Engineer: The target is a SnoaL-like domain-containing protein from Streptosporangiales: MKEHMMSREVAKEPRDLSRLFFERVNAGDVGGVVELFEPDAVSRFPDGTLAVGHDQLRAAFEELVASGVEFSAVDDRPSLVNGDLAMTSRHLPIGDVPVEVARRQADGSWRWVLDWANVLTS

The starting nanobody, numbered sequentially, is: QVQLVESGGGLVQPGGSLRLSCVDSRSLTSLAIMNWYRQAPGKERELVAALISDGNTKYADSVKGRFTISRDNAKNTVYLQMRDLKPEDTAVYYCNLDVLGWPVKDPWGQGTQVTVSS

In silico complex, binder last:
């Protein structure tokens, strides 16, 4: 018998995703960060490169955690929700707006499927 | 720990030029947005310039056309070229990074002083 024990908080609402992201990065929990994304999610990083799927996302987040950076809290804008899809975003002090698309999972939790670091430029 | 080290400040006459440097020892180039902030005495820190990626830049309105941010990835260095300096540009200048669109907590170093005498 294979037993998989998971105790991590799930994102109950779309806005939980960003909070869990920065908390898990700050805690060094790479696996927990990756679980906020669907297995085939696509992230576009600030330099325009893409991470496609969990393996590439894990590699990027391992580098991030290894760097020792710690994030400040930033409040999300209200999520835009239509059925099982939501857009999440926040306004950074420099005027940038990171935007993500999240999808409701079978268990009612949310995961990111698309992630664009700043939709206002390029 | 990430350590950003600023240099290149100094005393300059109005209309003069300076180039500030910020060395990033961690080489987080694909994941990071590099920023310059400044803080005048008795004021809060304010964003001056940001280098987002692929040559995407942003500037505070007060410095547009006079300041240019750039990067030399081979040297892990970000530059702030300041031209046509004015007394109101007098401040301590700090570089800073945002990773994946998120501001890094407490990334401030000692900064570099720029003084423009009138």
């Amino acid at each position: 018998m294979k037993e998989h024990m998971m105790s991590r908080e799930v994102a109950k609402e779309p806005r939980d995703l960003s909070r869990l992201f920065f908390e898990r990065v700050n805690a060094g929990d790479v696996g927990g960060v990756v679980e906020l994304f669907e297995p085939d999610a696509v992230s576009r990083f600030p330099d325009g490169t893409l991470a496609v799927g969990h393996d590439q996302l894990r590699a990027a987040f391992e580098e991030l955690v290894a760097s020792g950076v710690e994030f400040s809290a930033v409040d999300d804008r209200p999520s835009l929700v239509n059925g099982d899809l939501a857009m999440t975003s926040r306004h950074l002090p420099i005027g940038d707006v990171p935007v993500e698309v999240a999808r409701r999972q079978a268990d009612g939790s949310w995961r990111w499927v698309l992630d664009w670091a700043n939709v206002l430029t390029s | 720990q990430v350590q950003l080290v600023e240099s290149g400040g100094g005393l300059v006459q109005p209309g003069g030029s300076l180039r500030l440097s910020c060395v990033d020892s961690r080489s987080l180039t694909s994941l990071a947005i590099m920023n310059w902030y400044r803080q005048a005495p008795g004021k809060e820190r304010e964003l001056v310039a940001a280098l987002i990626s692929d040559g995407n830049t942003k500037y505070a309105d007060s410095v547009k056309g006079r300041f240019t941010i750039s990067r030399d990835n081979a040297k892990n260095t970000v530059y702030l070229q300041m031209r046509d300096l004015k007394p109101e540009d007098t401040a301590v200048y700090y570089c800073n990074l945002d990773v994946l669109g998120w501001p890094v907590k407490d990334p401030w170093g000692q900064g570099t002083q720029v003084t423009v005498s009138s």

Where does it sit?

Analyst: All structures and binding outcomes here are predictions, with no experiments behind them. In CDR3, W102 nestles among target S18, F21, F22, F71, V74 and R90, while the backbones of P103 and K105 hydrogen-bond to those of target S72 and E70. CDR1 meets target F45, L64 and S67, and CDR2 meets target P46 and D47. This design is our initial baseline.

Engineer: Tighter or looser binding after S30->N and L31->I?

Analyst: Looser, by prediction. In CDR1, S30 grazes the target's F45 to D47 stretch, and L31 rests against target F45 and L64. Isoleucine branches nearer the backbone and may fit that greasy patch poorly, but the mutant has no reliable pose to show it.

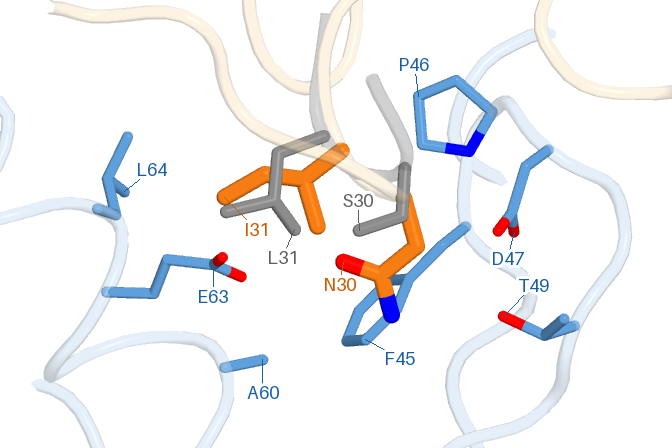
S30->N and L31->I near target F45, D47 and L64, with old side chains gray, new ones orange and target residues blue. These views use one predicted model apiece and draw its polar contacts as dashes; the text goes by what most predictions agree on, which may be fewer bonds.

Engineer: Do S30->D and K58->Y make the binder stickier?

Analyst: No, it is predicted to be less sticky. Aspartate might repel target D47, while K58 in CDR2 only brushes target I94 and G95. Without a dependable pose, neither mutation can be blamed alone.

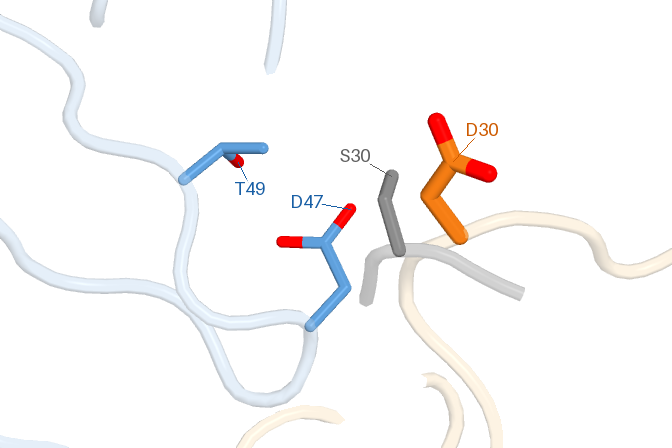
S30->D beside target D47 and T49.

Engineer: Predict the effect of R26->D and W102->P on complex formation.

Analyst: It is predicted to be disfavoured, with no clear pose. R26 in CDR1 donates a hydrogen bond to the target's S67 backbone, which aspartate's side chain cannot do. Proline probably leaves much of W102's aromatic pocket empty.

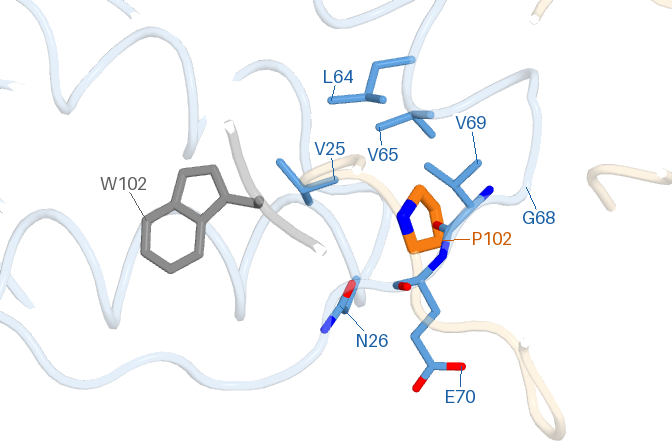
W102->P overlaid on the baseline pose, with target L64, V69 and E70.

Engineer: Should S30->N and P103->I go into affinity maturation?

Analyst: Yes; predicted binding improves, and this becomes the baseline. N30 now leans on target D47. I103 keeps proline's backbone bond to target S72 and contact with target V74, adding packing against target S72 and P93. Together these may outweigh two lost contacts, L31 with target L64 and I33 with target P46.

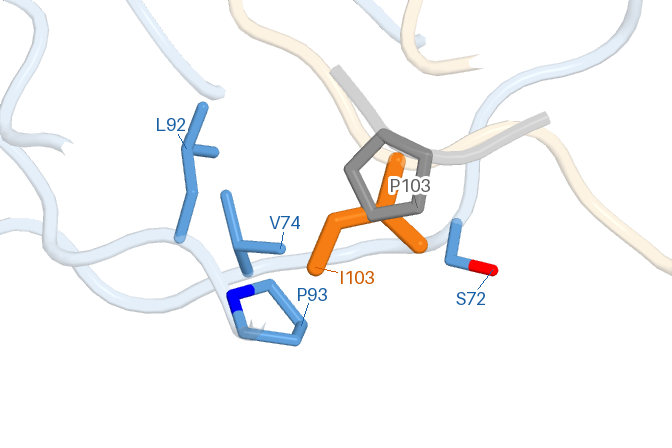
P103->I among target S72, V74, L92 and P93.

Engineer: Tighter or looser after N30->Y, V99->A and G101->R?

Analyst: Much looser in the prediction, and the pose is uncertain. Alanine would trim V99's contact with target F71. G101 skims target R90, L92, P98 and A117, where arginine could bring crowding and charge repulsion.

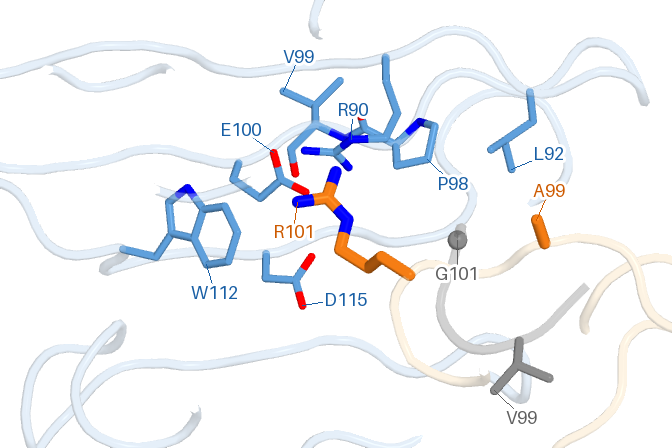
V99->A and G101->R overlaid on the baseline pose, with target R90, L92 and P98.

Engineer: Do S53->M and N56->T in CDR2 make it stickier?

Analyst: No, far less sticky, as modelled. S53 hydrogen-bonds to the target's D47 backbone, while N56 hardly reaches target T121 and S122. Methionine may be too long for serine's place, though no trustworthy pose confirms that.

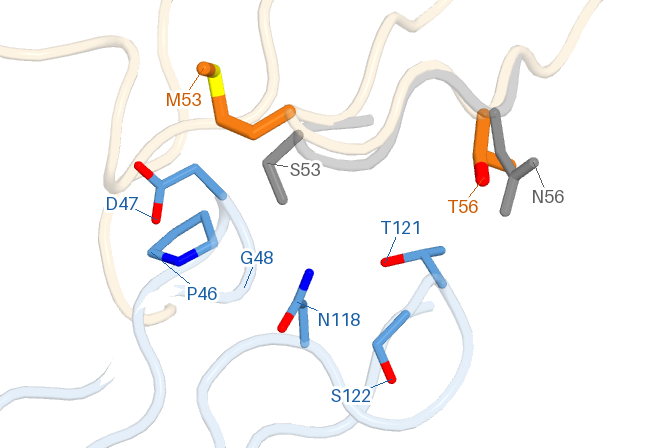
S53->M and N56->T overlaid on the baseline pose, with target P46, D47 and T121.

Engineer: What do G101->L and I103->E do to complex formation?

Analyst: It is predicted to be strongly disfavoured. The placement is unresolved, but leucine adds bulk where glycine has none, and glutamate would put a charge against the target's nonpolar V74 and P93.

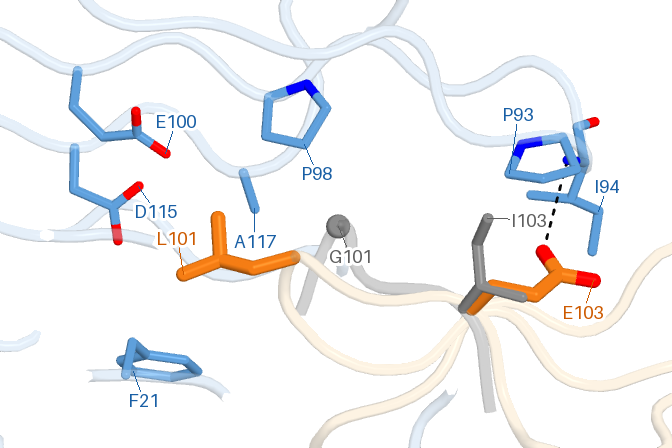
G101->L and I103->E with target F21, P93, I94 and P98.

Engineer: Are L31->M and W102->F worth carrying into maturation?

Analyst: Yes; they are predicted to boost binding, and both join the baseline. Flexible M31 reaches target A60 and L64 as well as leucine's partner, target F45. F102 occupies tryptophan's pocket, gaining target F22 and losing target W112, so a smaller ring apparently suffices. Hydrogen bonds also appear between S53 and target N118, and between L100's backbone and target R90.

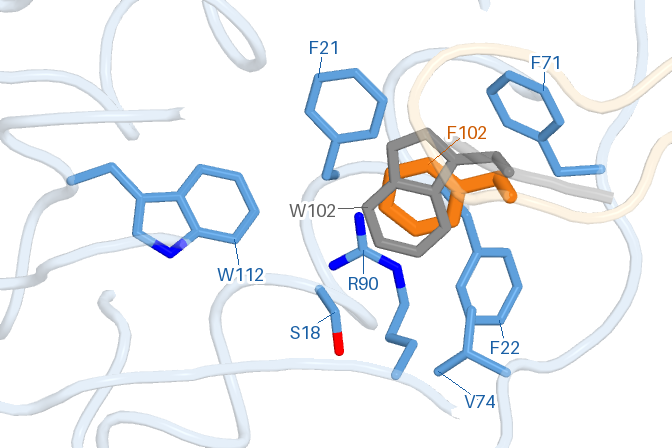
W102->F among target F21, F22, F71, V74 and R90.

Engineer: Tighter or looser after L100->Y and G101->E?

Analyst: Predicted binding is much looser. Leucine touches target F45; Y100 adds target F21, F61 and A117 and hydrogen-bonds to target S43 and D115. E101 trades glycine's backbone bond with target R90 for a salt bridge, but approaches the target's acidic E100 and D115. Meanwhile V2 and R26 let go of target V69 and S67, so the new contacts may cost more than they return.

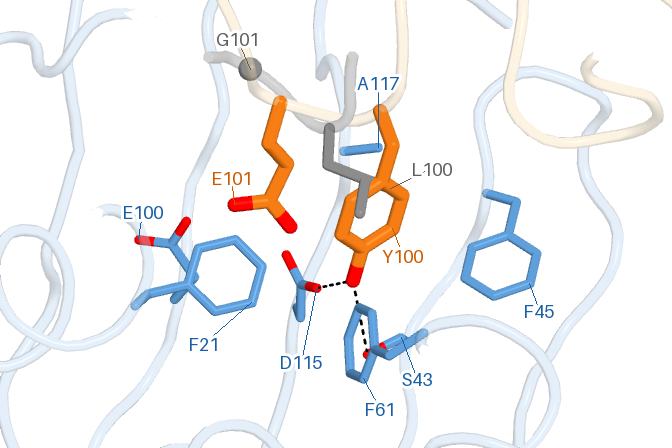
L100->Y and G101->E with target F21, F45, E100 and D115.

Engineer: Does pairing L28->F with G101->E make it stickier?

Analyst: No, it is expected to be far less sticky. In the baseline, L28 in CDR1 lies against target S67, and G101's backbone bonds to target R90. Added bulk and charge could disturb both places, but no convincing pose emerges.

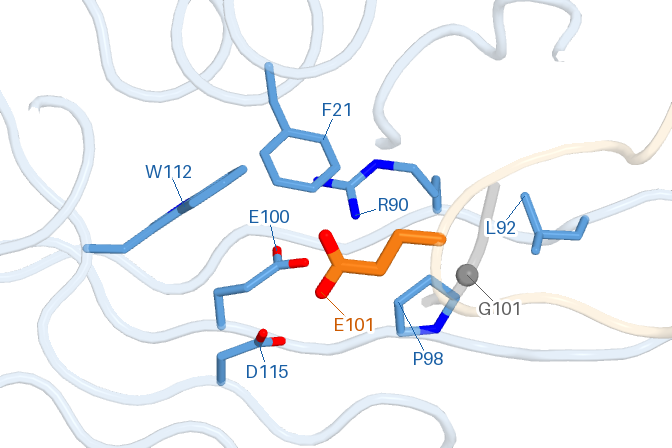
G101->E near target R90, E100 and D115.

Engineer: Predict complex formation with L28->F, L100->Y and G101->E together.

Analyst: Strongly disfavoured, the prediction says. F28 loses leucine's hold on target S67. Y100 again reaches the target's aromatic rings, and E101 again pairs with target R90 close to the two acids. CDR2 loses S53's bond to target N118 and D54's salt bridge with target R44, suggesting another costly rearrangement.

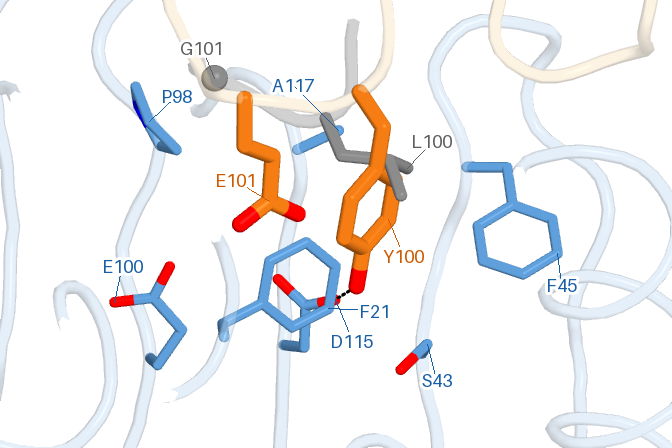
L100->Y and G101->E with target F21, F45, P98 and D115.

Engineer: Should T29->S and G101->E go into maturation?

Analyst: Optional; predicted binding is about the same, so the baseline stays. T29 in CDR1 only grazes target D47, and serine finds no lasting partner. E101 keeps the backbone bond to target R90 and touches target P98 and A117, while K105 gains a salt bridge with target E70. These may offset the nearby target acids and the hydrogen bonds lost at S53 and L100. Glutamate can evidently be tolerated here.

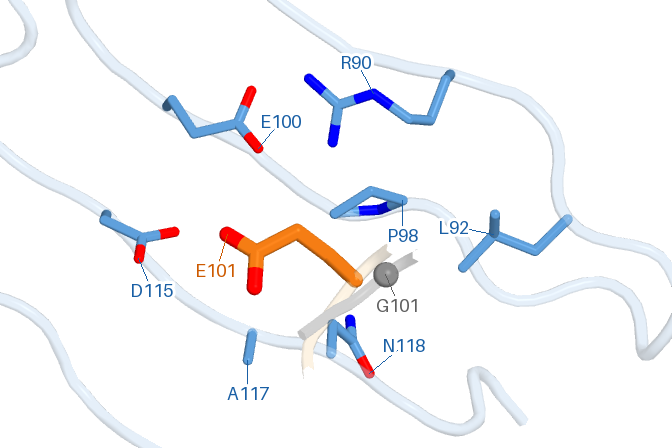
G101->E beside target R90, P98 and A117.

Engineer: Tighter or looser after L28->F, T29->S and G101->E?

Analyst: Much looser, as computed, with no reliable pose. Only L28->F separates this from the previous mutant, so phenylalanine appears harmful in this combination. Leucine's contact with target S67 hardly explains so large a drop.

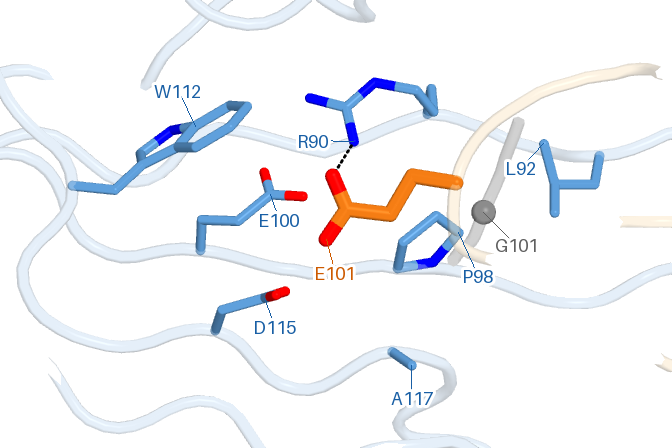
G101->E with target R90, L92, E100 and D115.

Engineer: Do N30->S and D98->Y make it stickier?

Analyst: No, about equally sticky by prediction, and neither is kept. S30 stays against target D47 and adds a backbone hydrogen bond to it. In CDR3, Y98 extends aspartate's contact with target L92 to target P93 and I94. L100 gains target F61 but loses its bond to target R90, perhaps cancelling the gains.

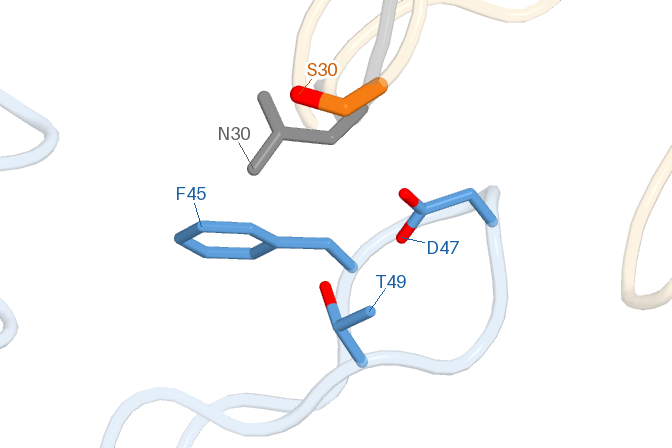
N30->S beside target F45, D47 and T49.

Engineer: How does complex formation fare with L28->F, A32->S and S53->A?

Analyst: It is predicted to be strongly favoured, and all three enter the baseline. A53 sits against target D47, whereas serine touches target P46 and bonds to target N118. Neither F28 nor S32 holds a steady contact, where L28 meets target S67 and A32 brushes target P46. Instead, S27 pairs backbones with target S67, and R26 shifts to target G68 and V69. The benefit may come from the loops resettling, with no single mutation shown to be responsible.

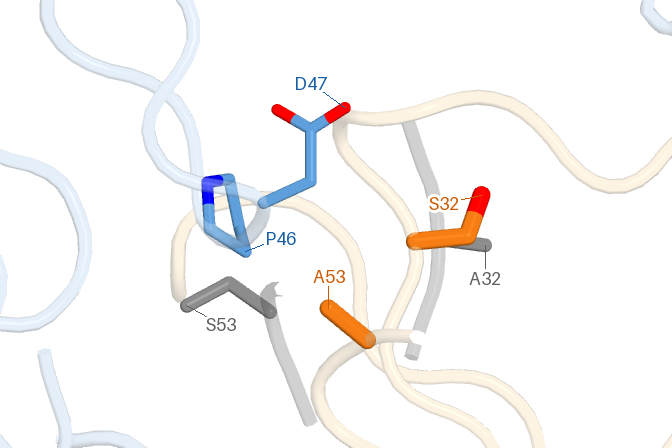
A32->S and S53->A near target P46 and D47, with the previous binder overlaid on the new pose.

Engineer: Should G101->P and V104->M go into maturation?

Analyst: No; they are expected to undermine binding severely. Proline could distort CDR3 where glycine skirts target R90 to L92, and methionine may fit target V69 and F71 less neatly than compact valine. The pose is too uncertain to tell.

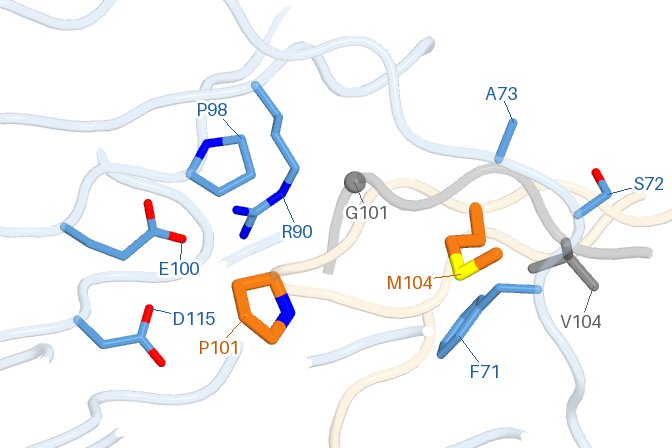
G101->P and V104->M overlaid on the baseline pose, with target F71, R90 and P98.

Engineer: Tighter or looser after N56->F and K58->L?

Analyst: Much looser, as predicted. N56 and K58 hydrogen-bond to the target backbone at T121 and I94, and both bonds vanish. F56 scarcely reaches target T121, although L58 touches both residues. Greasy side chains seem poor substitutes for polar ones along this stretch of backbone.

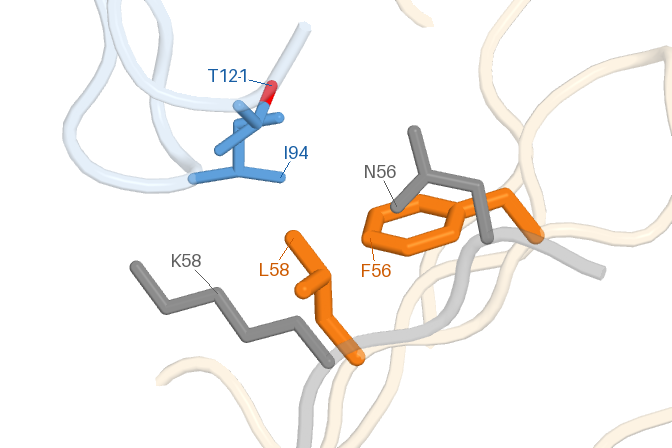
N56->F and K58->L beside target I94 and T121.

Engineer: Do L100->G and G101->P make it stickier?

Analyst: No, far less sticky in the prediction, with no settled pose. Glycine removes the side chain that meets target F21, and a neighbouring proline could disrupt L100's backbone bond to target R90.

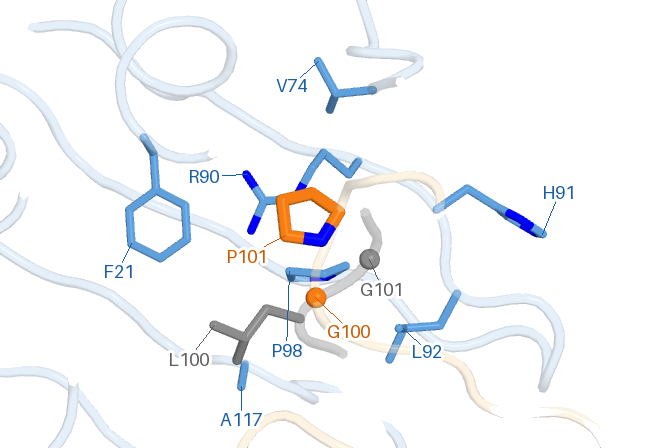
L100->G and G101->P overlaid on the baseline pose, with target F21, R90 and L92.

Engineer: Predict the effect of T29->R and N30->R on complex formation.

Analyst: It is predicted to be disfavoured. Position 29 stays peripheral. R30 retains asparagine's contacts with target F45, D47 and T49, adding bonds to the target's D47 and L50 backbone, and F28 gains target L64 and S67. However, S27 loses its pairing with target S67 and D98 leaves target P93, which may matter more.

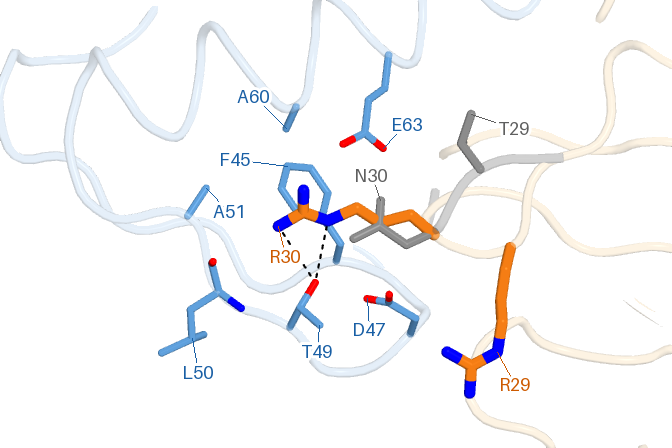
T29->R and N30->R near target D47, T49, L50 and E63.

Engineer: Which design comes out best?

Analyst: The one carrying L28->F, S30->N, L31->M, A32->S, S53->A, W102->F and P103->I. It has a confidently modelled interface and is predicted to bind far better than the start: QVQLVESGGGLVQPGGSLRLSCVDSRSFTNMSIMNWYRQAPGKERELVAALIADGNTKYADSVKGRFTISRDNAKNTVYLQMRDLKPEDTAVYYCNLDVLGFIVKDPWGQGTQVTVSS

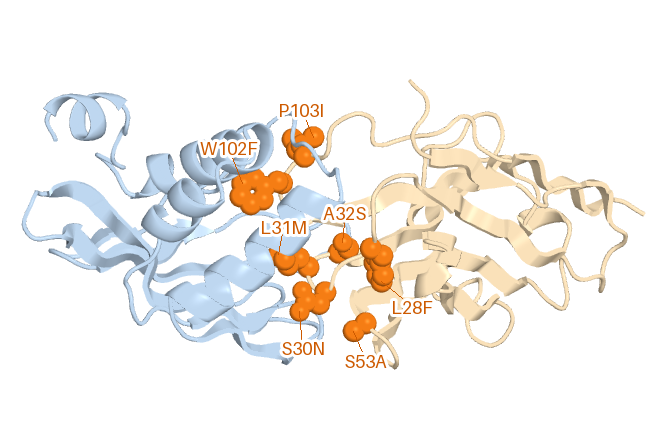
The whole final complex, with the target pale blue, the binder pale orange and mutated side chains as orange spheres.

Engineer: So what does this target want from a binder?

Analyst: The predictions favour a hydrophobic CDR3: an aromatic ring at 102 in the pocket lined by target F21, F22 and F71, with aliphatic side chains at 99, 100, 103 and 104. Backbone bonds along target E70 to A73 hold that loop, and K105 pairs with target E70. Around it, they favour flexible methionine at 31 against target F45 and L64, a small polar residue at 30 and a small one at 53 beside target D47, and hydrogen-bond donors at 56 and 58.

They argue against proline at 101 or 102, tyrosine or glycine at 100, and bulky residues at 30 or 53. Glycine is safest at 101, where glutamate is tolerated in just one combination. Since the mutations come in groups, these preferences are inferences, and context matters: F28 accompanies both large predicted losses and a large predicted gain.